# Antibody changes against a thioredoxin-like domain

The starting design is an antibody Fv directed at a thioredoxin-like fold domain-containing protein from a Chlamydiota bacterium.

Target: MNKIEIFSAGCPLCEETIEHIKEKVCESCEVTVQDLYDPLIAKRARKYGVKRAPAVVVNGTLSPCCKSCQDINIAA

Starting design: VH: EVKLEESGGGLVQPGGSLKLSCAASGFTVSSSWMSWVRQTPDKRLELVAATAARSGKTYYPDSVKGRFTISRDRAKNTLYLQMSSLKSEDTAMYYCTRLDLYKGSYFAYWGQGTLVTVSA VL: DIVMTQSQKFMSTSVGDRVTVTCKASQNIMDKLAWYQQKPGQSPKGLIYSATNRVSGVPDRFIGSGSGTDFTLTISNVQSGDLAEYFCQQSISVLGTFGAGTKLELK

Numbering runs sequentially along each chain. The heavy chain lies against the target's helical residues from Pro12 to Glu23, while the light chain meets target loops at Ala9, Cys11 and Tyr37. All structures and binding effects here are computed, and would need confirming by experiment.

Each mutant is built on and compared with the current lead, initially the starting design.

## 1. Heavy Ala52

Problem: What does serine in place of heavy Ala52, in CDR-H2, do?

Solution: Computed binding is essentially unchanged, so the lead stays. Alanine grazes target Glu16, and serine also brushes Glu19. Heavy Ser55 trades packing on Glu19 for a hydrogen bond, while heavy Arg54 stops packing on Glu16. These shifts may cancel.

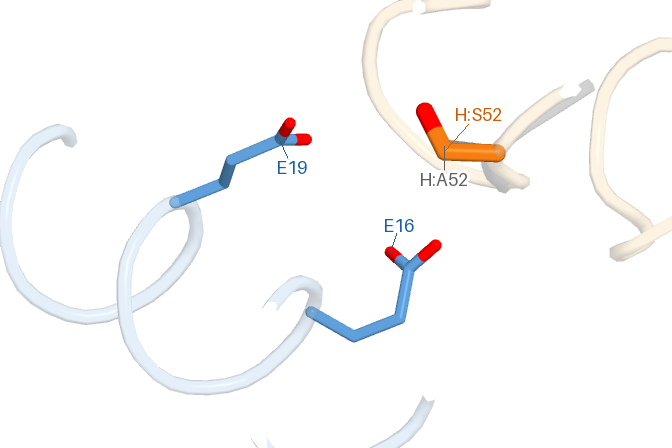
Serine (orange) in place of heavy Ala52 (gray), with target Glu16 and Glu19 (blue). Dashes in these pictures mark polar contacts in a single prediction; some don't hold up in repeat predictions, and the text doesn't count them.

## 2. Heavy Ser105

Problem: How does threonine in place of heavy Ser105, in CDR-H3, fare?

Solution: It underperforms badly in silico and is dropped. Serine rests against target Pro12, but the mutant cannot be placed reliably. Threonine's extra methyl may not fit, though no contacts are available to confirm this.

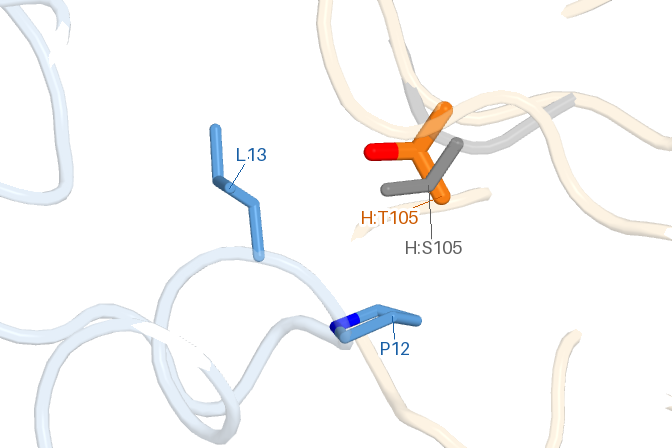
Threonine in place of heavy Ser105, overlaid on the earlier pose, with target Pro12 and Leu13.

## 3. Heavy Arg54, light Gln27 and Met30

Problem: What follows from serine in place of heavy Arg54, glutamate in place of light Gln27 and alanine in place of light Met30?

Solution: The calculation strongly disfavors this mutant, which is discarded. Its position on the target is uncertain. In the lead, Arg54 hydrogen-bonds to target Glu16 and His20 and forms a salt bridge with Glu23, beyond serine's likely reach. Met30 covers target Ala9 and Gln27 grazes Tyr37, so blame cannot be assigned to one change.

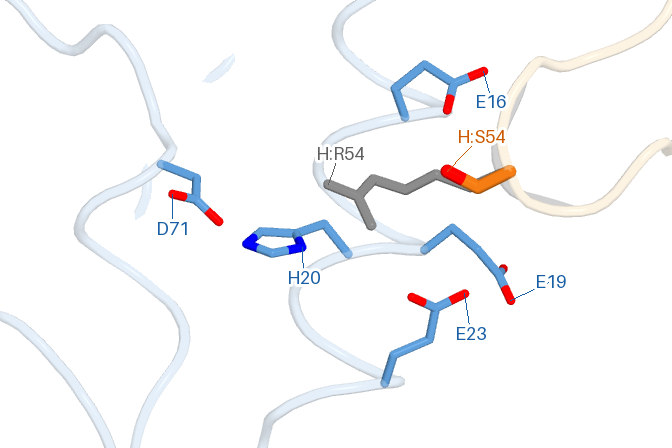
Serine in place of heavy Arg54, overlaid on the earlier pose, with target Glu16, Glu19, His20, Glu23 and Asp71.

## 4. Light Ser50

Problem: What does tyrosine in place of light Ser50, in CDR-L2, do?

Solution: Computed binding goes up, making this the current lead. Serine has no consistent partner, whereas tyrosine lies against target Arg52. The ring probably helps by spanning the gap and offering an aromatic face to the positive charge.

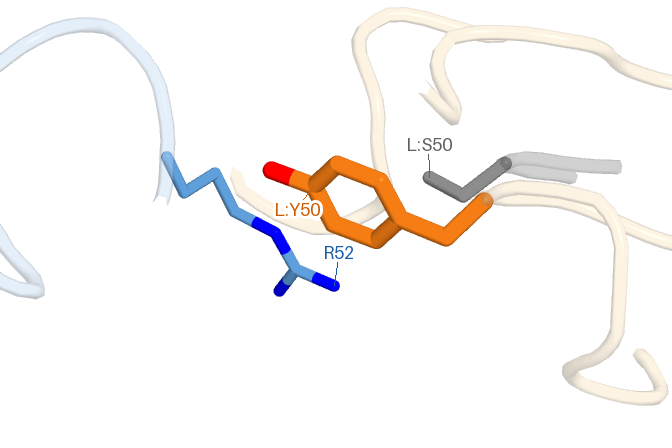
Tyrosine in place of light Ser50, with target Arg52.

## 5. Heavy Trp33 and Ser55, light Tyr50

Problem: How do phenylalanine in place of heavy Trp33, tryptophan in place of heavy Ser55 and glutamate in place of light Tyr50 fare together?

Solution: Computed binding goes down sharply, and none is kept. No dependable pose emerges. The changes shrink the ring covering target Pro12, Glu15 and Glu16, add bulk beside Glu19 and remove the ring on Arg52. Any of these could be responsible.

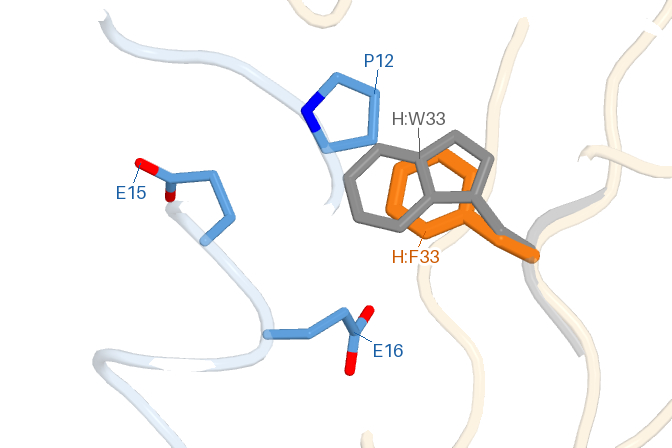
Phenylalanine in place of heavy Trp33, overlaid on the earlier pose, with target Pro12, Glu15 and Glu16.

## 6. Heavy Leu101

Problem: What happens with proline in place of heavy Leu101, in CDR-H3?

Solution: The mutant is heavily disfavored by the calculation and set aside. Leucine spans target Pro12, Leu13 and Glu16. Proline reaches less far and constrains the backbone, which may be why no trustworthy pose is found.

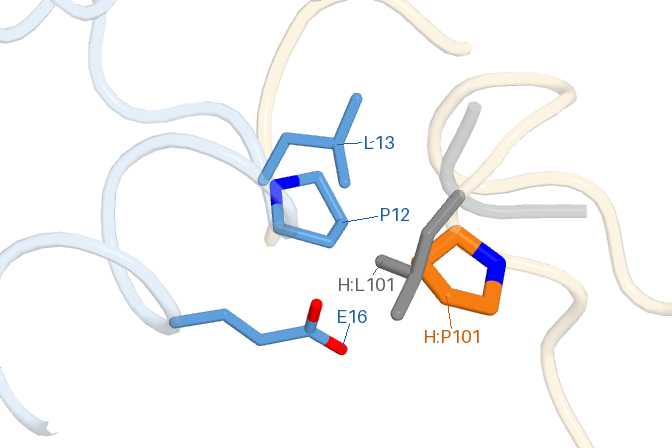
Proline in place of heavy Leu101, with target Pro12, Leu13 and Glu16.

## 7. Heavy Ser105, light Ile29 and Ser93

Problem: What comes of glycine in place of heavy Ser105, aspartate in place of light Ile29 and tyrosine in place of light Ser93?

Solution: This mutant greatly underperforms in silico, so the lead stands. In the lead, Ser105 meets target Pro12, Ile29 grazes Tyr37, and Ser93 skims Gly10 through Pro12. Added flexibility, charge or bulk could each do harm, but without a reliable pose the cause stays open.

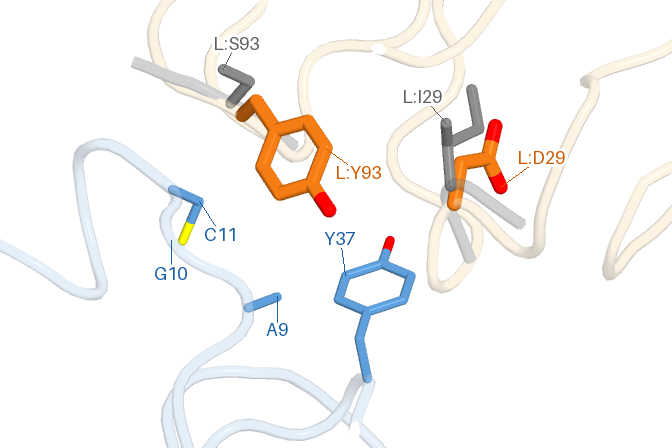
Tyrosine in place of light Ser93 and aspartate in place of light Ile29, with target Ala9, Gly10, Cys11 and Tyr37.

## 8. Light Gly96

Problem: How does isoleucine in place of light Gly96, in CDR-L3, fare?

Solution: It outperforms the current lead in silico and replaces it. Glycine makes no lasting contact, and isoleucine only brushes target Pro12. Elsewhere, light Gln27 gains a hydrogen bond to target Tyr37. The benefit may be indirect, perhaps from a stiffer loop.

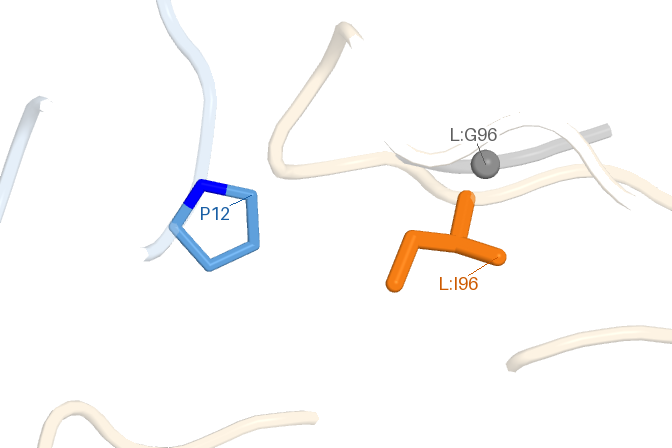
Isoleucine in place of light Gly96, with target Pro12.

## 9. Heavy Leu101

Problem: What does valine in place of heavy Leu101 do?

Solution: Computed binding goes down, and leucine stays. Valine holds on to target Leu13 but loses Pro12 and Glu16. As with proline, the side chain seems too short to cover this patch.

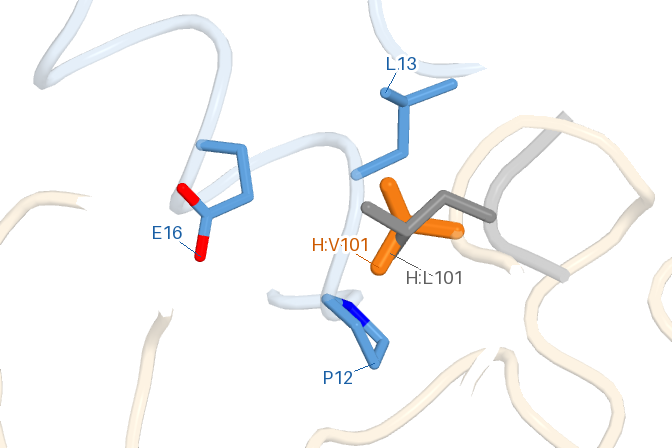
Valine in place of heavy Leu101, with target Pro12, Leu13 and Glu16.

## 10. Light Ile92

Problem: What happens with phenylalanine in place of light Ile92, in CDR-L3?

Solution: The calculation disfavors it by a wide margin, and it is dropped. Like isoleucine, the ring meets target Ala9, and it adds Tyr37, but the backbone hydrogen bond to Cys11 disappears. Light Asn28 also loses its bond to target Tyr37, and light Met30 leaves Leu36. Although light Val94 gains packing on target Cys11, the bulk seems to push the loops out of register.

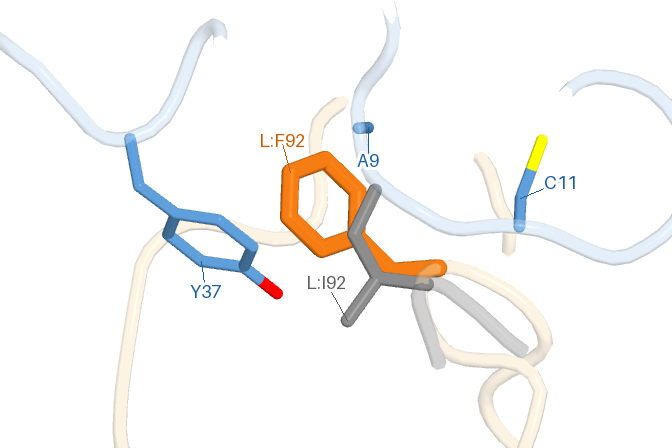
Phenylalanine in place of light Ile92, with target Ala9, Cys11 and Tyr37.

## 11. Light Ser91

Problem: How does isoleucine in place of light Ser91, in CDR-L3, compare?

Solution: It underperforms in silico and is not kept. Serine skims target Cys11 and Pro12. Isoleucine presses on Pro12, but heavy Ser105 loses its contact there, suggesting competition for space.

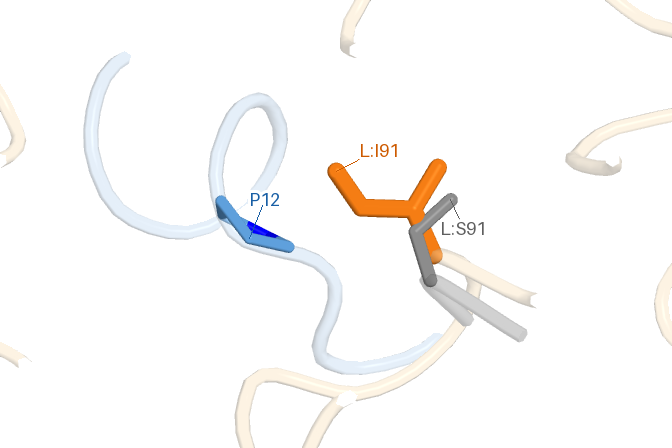
Isoleucine in place of light Ser91, with target Pro12.

## 12. Heavy Ala53

Problem: What does histidine in place of heavy Ala53, in CDR-H2, do?

Solution: The calculation has no real preference, so alanine remains. Histidine keeps the backbone hydrogen bond to target Glu16 and adds packing there, while heavy Lys57 gains a salt bridge to target Glu15. Heavy Leu101 loses Glu16, possibly offsetting these gains.

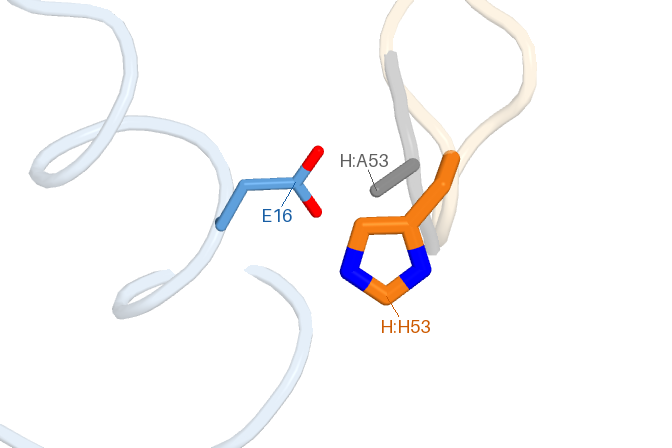
Histidine in place of heavy Ala53, with target Glu16.

## 13. Light Val94

Problem: How does threonine in place of light Val94, in CDR-L3, fare?

Solution: It roughly ties in silico, leaving the lead as it is. Both residues sit against target Pro12 and form a backbone hydrogen bond with Gly10. Their similar shape apparently matters more than polarity.

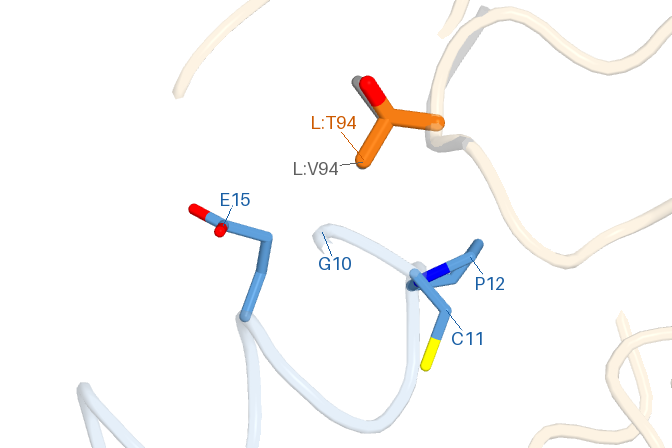
Threonine in place of light Val94, with target Gly10, Cys11, Pro12 and Glu15.

## 14. Light Gln27, Ile29 and Ile92

Problem: What follows from isoleucine in place of light Gln27, with valine in place of both light Ile29 and light Ile92?

Solution: The calculation favors this mutant, which becomes the current lead. Ile27 packs against target Tyr37 where glutamine hydrogen-bonded, and Val29 still just grazes that ring. Val92 gives up target Ala9 but keeps the backbone bond to Cys11. Light Met30 shifts from target Leu36 to Ala9 and Tyr37, and light Lys32 reaches target Ala53. Better nonpolar fit may explain the gain, but no single change can be credited.

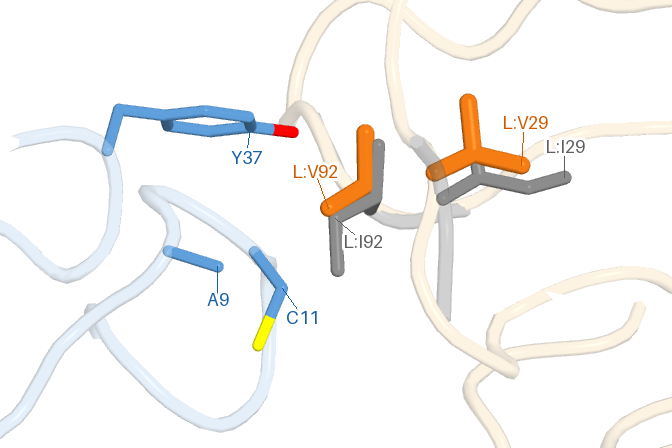
Valine in place of light Ile92 and light Ile29, with target Ala9, Cys11 and Tyr37.

## 15. Heavy Trp33

Problem: What does valine in place of heavy Trp33, in CDR-H1, do?

Solution: Computed binding goes down steeply, so tryptophan stays. Valine retains target Glu16 but loses Pro12 and Glu15. Heavy Arg54 and Ser55 also stop packing on target Glu16 and Glu19, respectively, suggesting that the broad ring supports its neighbors too.

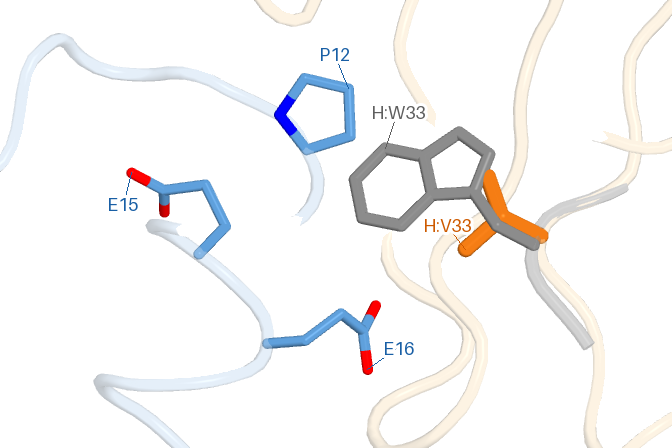
Valine in place of heavy Trp33, with target Pro12, Glu15 and Glu16.

## What this target wants

The best design is mutant 14, which far outperforms the start in silico and has a confidently predicted interface. It carries light Ile27, Val29, Tyr50, Val92 and Ile96, with the heavy chain unchanged.

Final design: VH: EVKLEESGGGLVQPGGSLKLSCAASGFTVSSSWMSWVRQTPDKRLELVAATAARSGKTYYPDSVKGRFTISRDRAKNTLYLQMSSLKSEDTAMYYCTRLDLYKGSYFAYWGQGTLVTVSA VL: DIVMTQSQKFMSTSVGDRVTVTCKASINVMDKLAWYQQKPGQSPKGLIYYATNRVSGVPDRFIGSGSGTDFTLTISNVQSGDLAEYFCQQSVSVLITFGAGTKLELK

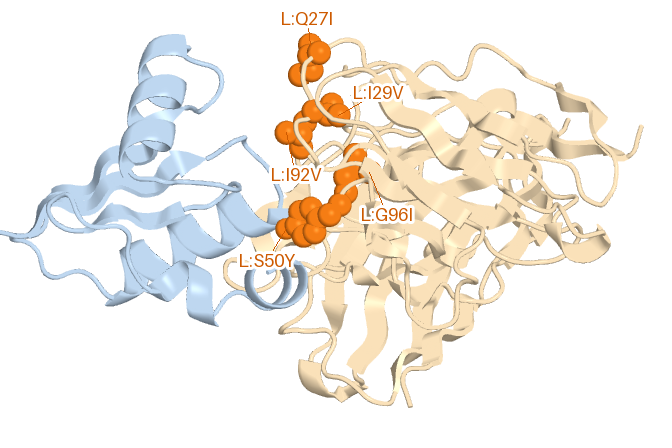
The final complex, with the target pale blue, the binder pale orange and changed side chains as orange spheres.

Around target Pro12, the predictions favor a broad ring at heavy 33, leucine's reach at heavy 101 and serine at heavy 105 and light 91. Farther along the helix, heavy Arg54 supplies a long, positive partner for target Glu23, though it is never changed alone.

On the target's loops, they favor light Tyr50 against Arg52, which also pairs with light Asp31 in the final model, and nonpolar light Ile27 and Met30 against Tyr37. Compact, branched residues at light 92 and 94 preserve backbone bonds to target Cys11 and Gly10, and isoleucine is preferred to glycine at light 96.

The calculations argue against shortening heavy Trp33 or Leu101, crowding target Pro12 from heavy 105 or light 91, and putting a bulky ring at light 92.